Biochemist: A protein surface that mixes greasy side chains, charged groups and the exposed edge of a strand asks a binder to satisfy several kinds of chemistry at once. Here that surface belongs to the addiction module toxin RelE from the Microgenomates group, and the binder is a nanobody.

Target: MYEIILSPLAVKRYKRIGTKEQPKADRKIESLSNNPFIGKALSGEYKGRFSLRAWPLRIIYTIDREAQTVTIITINYRGSVYKN

Starting nanobody: QVQLVESGGGLVQAGGSLRLSCAVSGRTDNVAAVGWFRQAPGKEREFVATISLIFDKTLYADSVKGRFTISRDTAKNMVFLQMNSLKIEDTALYYCAVDLEDRFKPPKDEDDFDYWGQGTQVTVSS

A model of the two together, with the target as the first chain:
Amino acid sequence: MYEIILSPLAVKRYKRIGTKEQPKADRKIESLSNNPFIGKALSGEYKGRFSLRAWPLRIIYTIDREAQTVTIITINYRGSVYKN
Amino acid sequence: QVQLVESGGGLVQAGGSLRLSCAVSGRTDNVAAVGWFRQAPGKEREFVATISLIFDKTLYADSVKGRFTISRDTAKNMVFLQMNSLKIEDTALYYCAVDLEDRFKPPKDEDDFDYWGQGTQVTVSS
Repeated sequence: MYEIILSPLAVKRYKRIGTKEQPKADRKIESLSNNPFIGKALSGEYKGRFSLRAWPLRIIYTIDREAQTVTIITINYRGSVYKN
Repeated sequence: QVQLVESGGGLVQAGGSLRLSCAVSGRTDNVAAVGWFRQAPGKEREFVATISLIFDKTLYADSVKGRFTISRDTAKNMVFLQMNSLKIEDTALYYCAVDLEDRFKPPKDEDDFDYWGQGTQVTVSS
């Protein structure tokens, strides 16, 4: 199983998730512990990152297979993940 | 730097209760979890309980589950261990410790914790 670590940005964003959406985010994050490859591998400037849908949220993360860790980079509502 | 001061230890009869306190000071905005460990004479230090501050999730050792409760007071940077139905085998030096890494699951391994207090003695007599 993989250990899940949250980046500082992911912690900040998690705290802003509505109470209705937090249980769904939690379930999706837990699923990454069992199989972190269920998300979609990203390409281009985001190469090396993965995206997991948790509508209305999107979870961006990385995988370190050697350390057996997943790092959650950010959690955003859809439509805001790629905006400044 | 994070500094930890435990208090609330003492002598208590079996079946009694104590509440331990862990005062956390210094750069407390980085503290992700607080745990309690204990060490009896001649034994290895063992996990007791942990609370994750971002997720408000708790984890207990099987030996204390149902008897001990970990809680926090965010306004005062305090973490507590309420120990009820105390047994002679609960006699130990109790340490609080902090983890600076934001783990999804509450940590329970000594190596996950970055700073440790000096400990407070709990002695349970028959």

With residues numbered sequentially along each chain, how do the two meet?

Structural biologist: All structures and outcomes here are computed, with each substitution's effect inferred from a predicted complex rather than measured. The nanobody's CDR3, from Glu101 to Phe104, runs along the target's strand from Glu3 to Leu6, forming backbone hydrogen bonds and reaching the neighbouring helices. In CDR2, Ile54 and Phe55 lie against the target around Val11, Tyr14 and Lys15. Each step is compared with the working design, the best so far.

Biochemist: Could methionine in place of Phe104 weaken the interaction?

Structural biologist: Yes, it likely weakens it. Phenylalanine hydrogen-bonds to the target's Ile4 through its backbone and rests its ring against Ile4, Asp26, Ile29 and Glu30. The methionine variant cannot be placed with confidence, so its contacts are unknown. Phe104 stays.

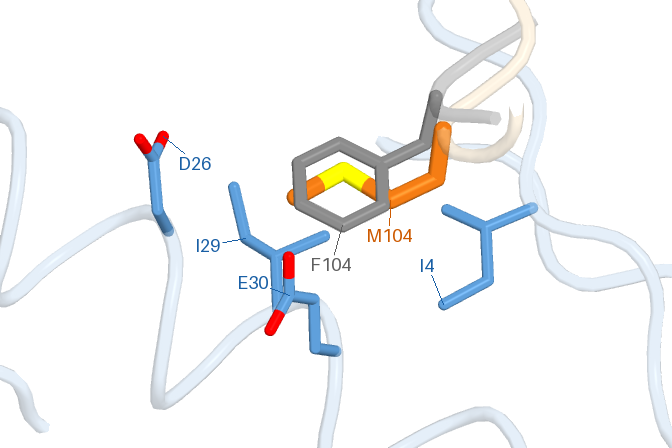
Methionine in place of Phe104, with the old side chain gray, the new one orange, and target Ile4, Asp26, Ile29 and Glu30 blue. In every panel, a dashed line is a polar contact in that particular model; the text follows the consensus of the predictions, so the two can differ.

Biochemist: Which binds more tightly, the working design or a variant with arginine in place of Asp102?

Structural biologist: The variant, by a large predicted margin. Aspartate pairs with the backbone of the target's Leu6 and touches Val11. Arginine keeps both, adds a hydrogen bond to that backbone, and extends over Leu6, Ser7 and Pro8. Its length and hydrogen-bond donors probably suit this stretch. The binder's Phe104 also gains Leu6, while Glu101 slips from Ile5. Arg102 is carried forward.

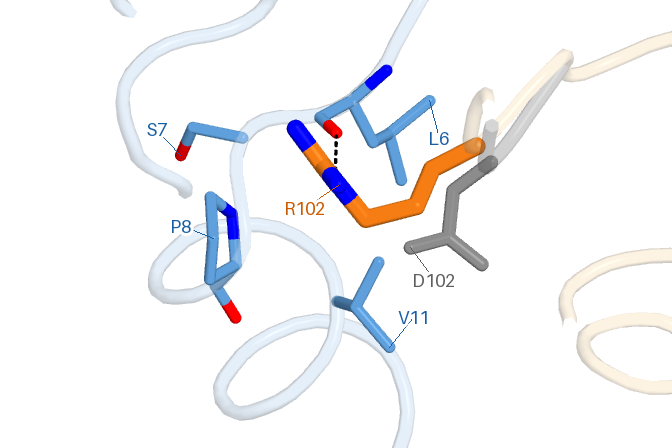
Arginine in place of Asp102, with target Leu6, Ser7, Pro8 and Val11.

Biochemist: Rate leucine in place of Phe104 as positive, negative or null for affinity.

Structural biologist: Strongly negative, most likely. Leucine retains the backbone bond and still meets the target's Ile4, Leu6, Ile29 and Glu30, but misses Asp26. Hydrophobicity alone seems insufficient without a broad ring, so Phe104 remains.

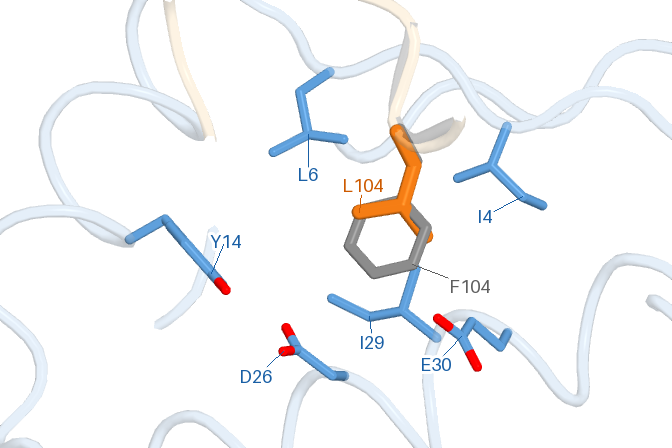
Leucine in place of Phe104, with target Ile4, Leu6, Tyr14, Asp26, Ile29 and Glu30.

Biochemist: Is arginine in place of Glu101 tolerated without loss of affinity?

Structural biologist: Yes, and predicted affinity even improves. Glutamate only grazes the target's Ile5, whereas arginine lies against it, and the binder's Phe104 now reaches Tyr14. A positive charge may also sit better near the target's Glu3, although no salt bridge appears from this position. Arg101 joins the working design.

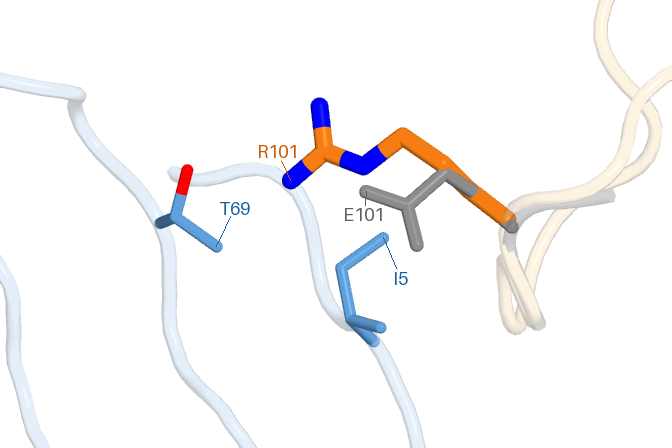
Arginine in place of Glu101, with target Ile5 and Thr69.

Biochemist: If a variant with histidine in place of Arg102 were built, would it beat the working design?

Structural biologist: Probably not; it is expected to fall short. Histidine keeps the backbone pairing and touches the target's Leu6 and Val11, but loses Ser7, Pro8 and the extra hydrogen bond, presumably for lack of reach. Elsewhere, the binder's Arg103 leaves Ile5, and its Lys57 loses a salt bridge to the target's Asp26. Arg102 stays.

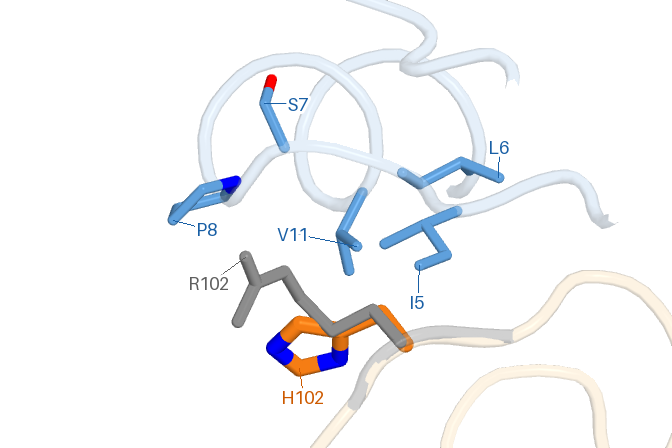
Histidine in place of Arg102, with target Ile5, Leu6, Ser7, Pro8 and Val11.

Biochemist: What is your best estimate for valine in place of Arg103: does it strengthen, weaken or preserve binding?

Structural biologist: It weakens it greatly, by this estimate. Arginine lies across the target's Glu3 and Ile5 and forms a salt bridge with Glu3. Valine, short and uncharged, merely touches Glu3. The binder's Arg101 takes over the salt bridge but leaves Ile5, and Phe104 loses Leu6 and Tyr14, so the disturbance appears to spread along the loop. Arg103 is retained.

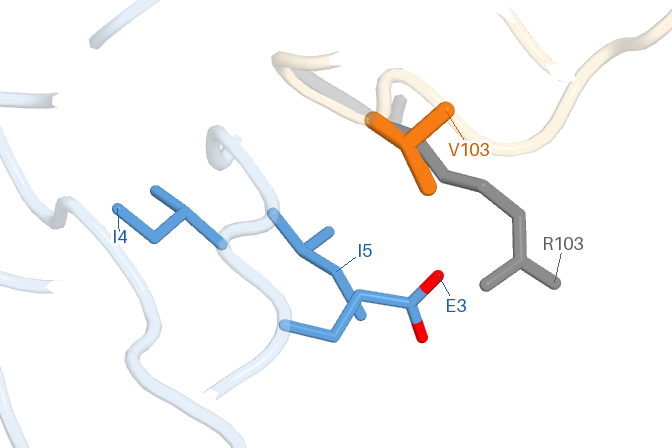
Valine in place of Arg103, with target Glu3, Ile4 and Ile5.

Biochemist: Might serine in place of Phe104 weaken the interaction?

Structural biologist: Yes, the predicted loss is large. Serine keeps its backbone bond and contact with the target's Ile4 but abandons the rest of the ring's site. New salt bridges, from the binder's Arg101 to Glu3 and Lys105 to Glu30, apparently cannot make up for the vacated space. Phe104 stays.

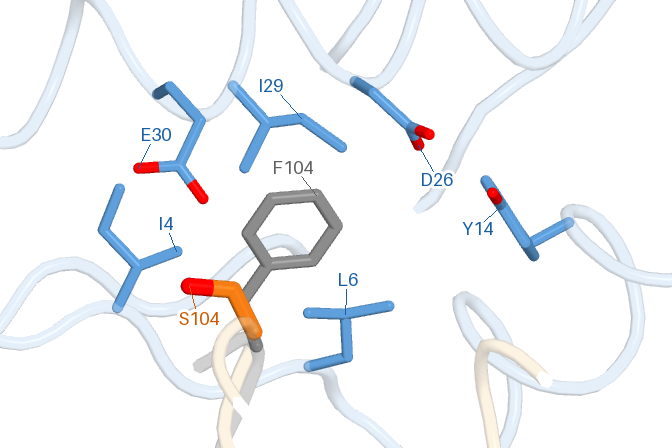
Serine in place of Phe104, with target Ile4, Leu6, Tyr14, Asp26, Ile29 and Glu30.

Biochemist: Now that Arg101 is present, compare leucine in place of Phe104 with the working design. Which binds more tightly?

Structural biologist: The working design, by far, in the prediction. Leucine holds the backbone bond and the target's Ile4, Leu6 and Ile29, but gives up Tyr14, Asp26 and Glu30. In either background it seems too small to span the site, and phenylalanine is kept.

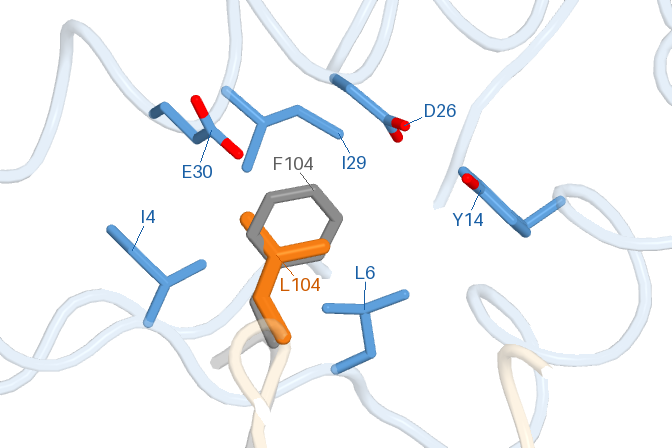
Leucine in place of Phe104, with target Ile4, Leu6, Tyr14, Asp26, Ile29 and Glu30.

Biochemist: Is tyrosine in place of Arg101 positive, negative or null for affinity?

Structural biologist: Negative, most likely. Both side chains rest against the target's Ile5, so that contact alone does not explain arginine's advantage. With tyrosine, the binder's Phe104 loses Tyr14, and the missing positive charge may matter too. Arg101 remains.

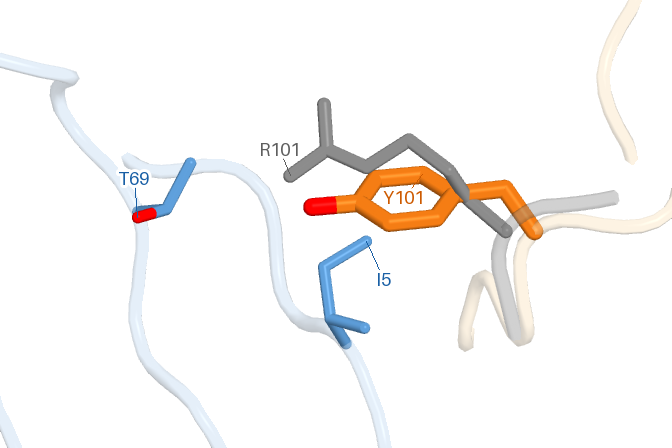
Tyrosine in place of Arg101, with target Ile5 and Thr69.

Biochemist: Can aspartate go in place of Arg103 without loss of affinity?

Structural biologist: No, much of the predicted affinity is lost. The salt bridge and the contact with the target's Ile5 disappear, and a negative charge now sits close to Glu3, probably repelling it. The binder's Phe104 also loses Tyr14. The working design keeps Arg103.

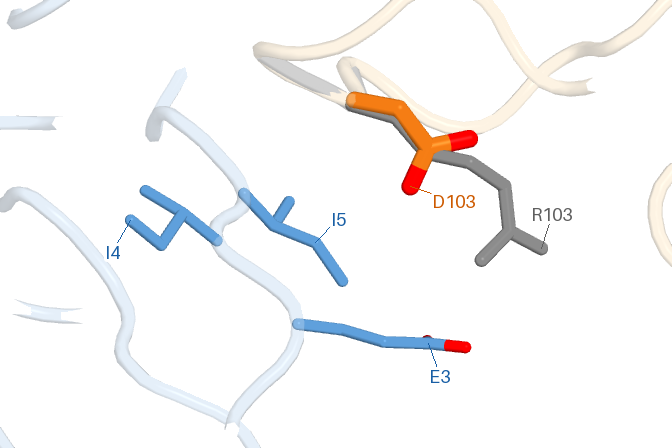
Aspartate in place of Arg103, with target Glu3, Ile4 and Ile5.

Biochemist: Would a variant with tryptophan in place of Ile54 beat the working design?

Structural biologist: Probably not; it is expected to fall far short. Isoleucine by now touches just the target's Val11, and tryptophan keeps that while adding Lys15. The contacts don't explain the drop, though such bulk may fit poorly against this helix. Ile54 stays.

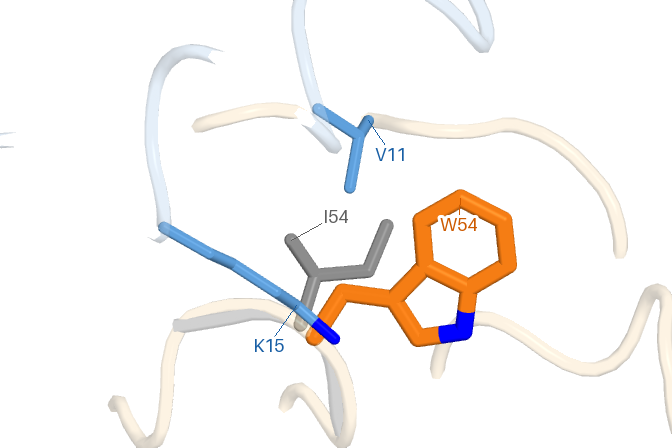
Tryptophan in place of Ile54, with target Val11 and Lys15.

Biochemist: By your best estimate, does arginine in place of Phe104 strengthen, weaken or preserve binding?

Structural biologist: It weakens it sharply, as modelled. Arginine holds on to the target's Ile4 and forms a salt bridge with Glu30, as does the binder's Lys105. But the ring's contacts with Leu6, Tyr14, Asp26 and Ile29 vanish, along with the bridge from the binder's Lys57 to Asp26. Pairing with an acid seems a poor exchange for filling the site, and Phe104 remains.

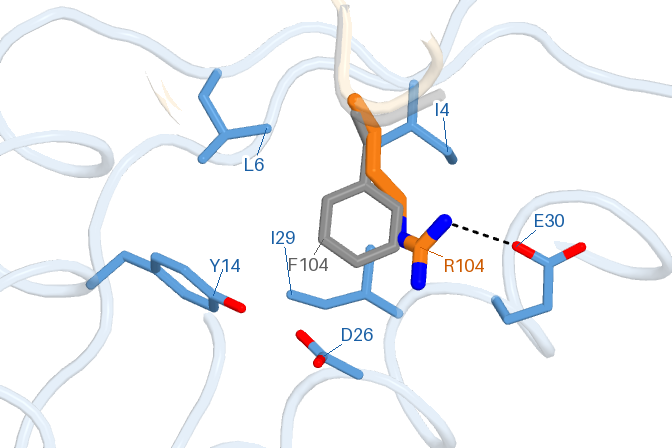
Arginine in place of Phe104, with target Ile4, Leu6, Tyr14, Asp26, Ile29 and Glu30.

Biochemist: Could serine in place of Arg102 weaken the interaction?

Structural biologist: Yes, it likely does. Serine still pairs with and touches the target's Leu6, but loses Ser7, Pro8, Val11 and the additional hydrogen bond. The binder's Arg103 also leaves Ile5. As with histidine, the backbone pairing survives, which suggests that arginine's advantage lies in its long side chain. Arg102 stays.

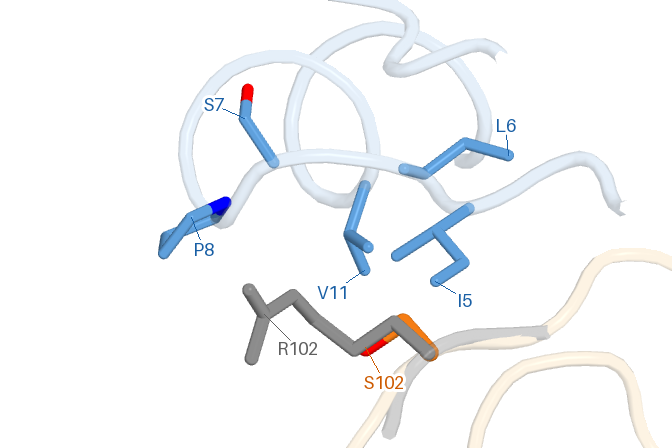
Serine in place of Arg102, with target Ile5, Leu6, Ser7, Pro8 and Val11.

Biochemist: Between the working design and a variant with valine in place of Phe55, which binds more tightly?

Structural biologist: The valine variant, according to the prediction. Phenylalanine contacts the target's Leu6 and Tyr14, while valine keeps only Tyr14, so the contacts don't account for the gain. Perhaps a smaller side chain eases crowding, since the binder's Phe104 meets those same residues. Val55 is carried forward.

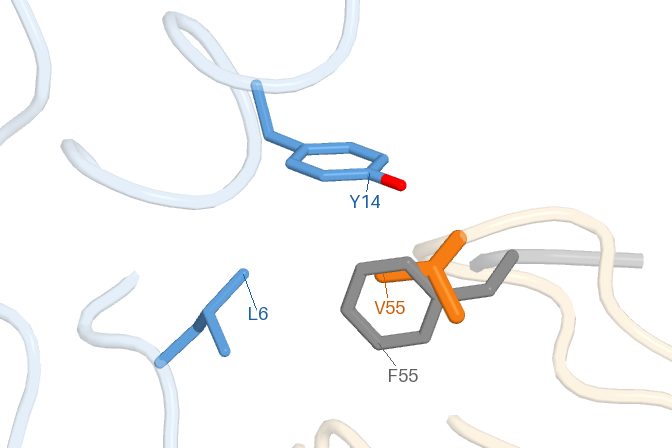
Valine in place of Phe55, with target Leu6 and Tyr14.

Biochemist: How would you rate valine in place of Ile54 for affinity?

Structural biologist: Null, most likely. Either branched side chain covers the target's Val11. Around the target's Lys15, the binder gains a backbone hydrogen bond from Leu53 and a salt bridge from Asp56, but also brings the like-charged Arg72 close, with no apparent net benefit. Ile54 is kept.

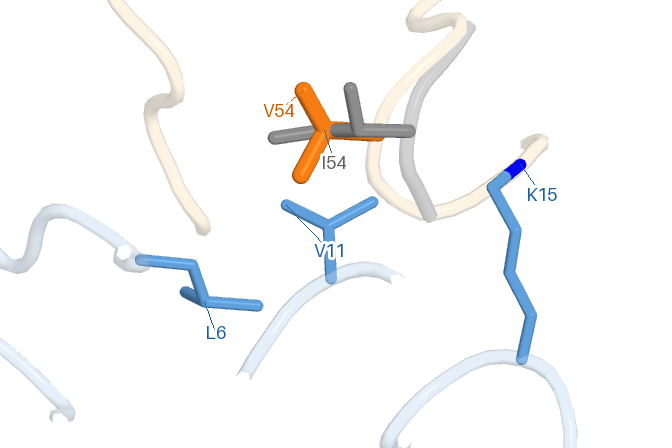
Valine in place of Ile54, with target Leu6, Val11 and Lys15.

Biochemist: Is tryptophan in place of Phe104 tolerated without loss of affinity?

Structural biologist: Yes, with predicted affinity about unchanged. Tryptophan reproduces all of phenylalanine's contacts and adds a hydrogen bond to the target's Glu30, while the binder's Arg101 forms a salt bridge with Glu3. A large aromatic ring seems to be what counts, and the polar additions bring no clear gain. Phe104 stays.

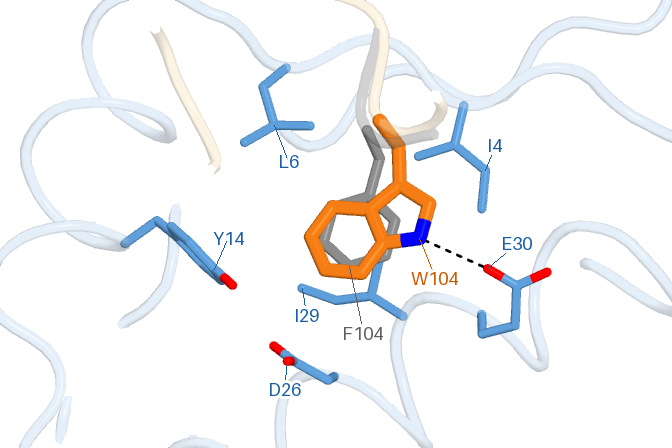
Tryptophan in place of Phe104, with target Ile4, Leu6, Tyr14, Asp26, Ile29 and Glu30.

Biochemist: Suppose a variant had tyrosine in place of Leu53. Would it beat the working design?

Structural biologist: Probably not; they are expected to be even. Leucine only brushes the target's Lys15. With tyrosine, the backbone hydrogen-bonds to that lysine, and the binder's Asp56 forms a salt bridge with it. These peripheral links may be too exposed to water to add much. Leu53 remains.

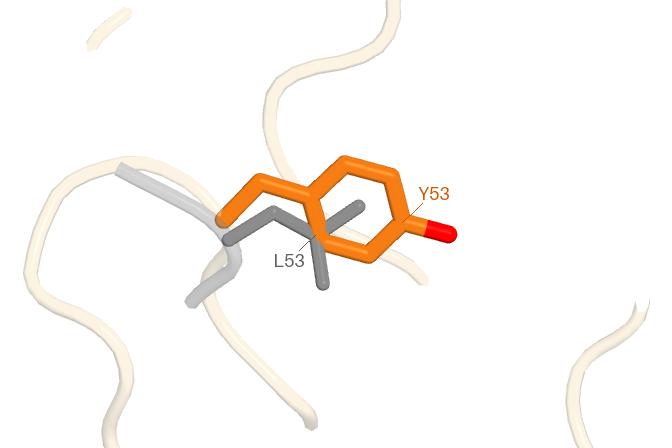
Tyrosine in place of Leu53, with no target residue close enough to be drawn.

Biochemist: And your best estimate for lysine in place of Arg101: is binding strengthened, weakened or preserved?

Structural biologist: Preserved, by this estimate. Lysine lies against the target's Ile5 as arginine does and adds a salt bridge to Glu3. The binder's Leu53 gains a backbone bond to the target's Lys15, while Arg72 approaches that like charge. Given that glutamate and tyrosine both fare worse, a long, positive side chain seems to be the preference here. Arg101 stays.

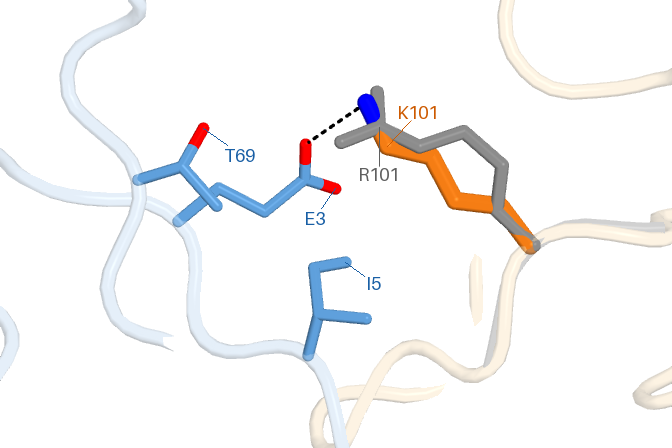
Lysine in place of Arg101, with target Glu3, Ile5 and Thr69.

Biochemist: Which design is best overall?

Structural biologist: The one carrying valine in place of Phe55, arginine in place of Glu101 and arginine in place of Asp102. It is predicted to bind far better than the starting nanobody, with a confidently modelled interface.

Final nanobody: QVQLVESGGGLVQAGGSLRLSCAVSGRTDNVAAVGWFRQAPGKEREFVATISLIVDKTLYADSVKGRFTISRDTAKNMVFLQMNSLKIEDTALYYCAVDLRRRFKPPKDEDDFDYWGQGTQVTVSS

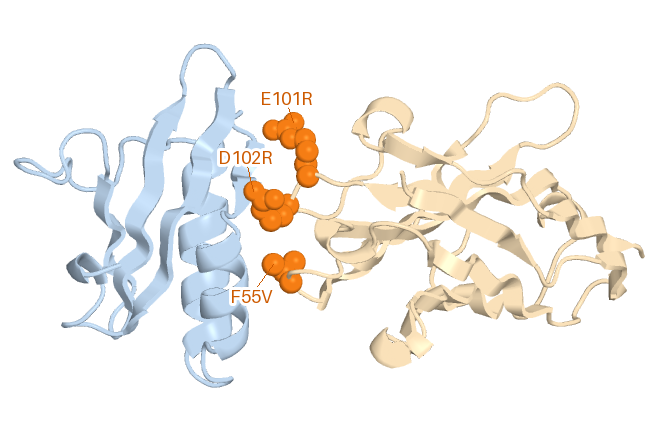
The whole final complex, with the target pale blue, the binder pale orange, and side chains that differ from the start as orange spheres.

Biochemist: So what does this target want from a binder?

Structural biologist: The predictions favor a CDR3 that pairs its backbone with the target's Ile4 and Leu6 and carries a run of long, positive side chains followed by an aromatic ring. Binder position 101 takes arginine or lysine against Ile5, position 102 prefers arginine stretching from Leu6 to Val11, and position 103 prefers arginine paired with Glu3. Position 104 needs phenylalanine or tryptophan to span the site lined by Ile4, Leu6, Tyr14, Asp26, Ile29 and Glu30.

In CDR2, they favor compact hydrophobic residues, isoleucine or valine at 54 against the target's Val11 and valine at 55 against Tyr14, with the binder's Lys57 pairing with Asp26. They argue against acids at 101 to 103, short side chains at 102 and 103, tryptophan at 54, and giving up the ring at 104, even in return for a salt bridge.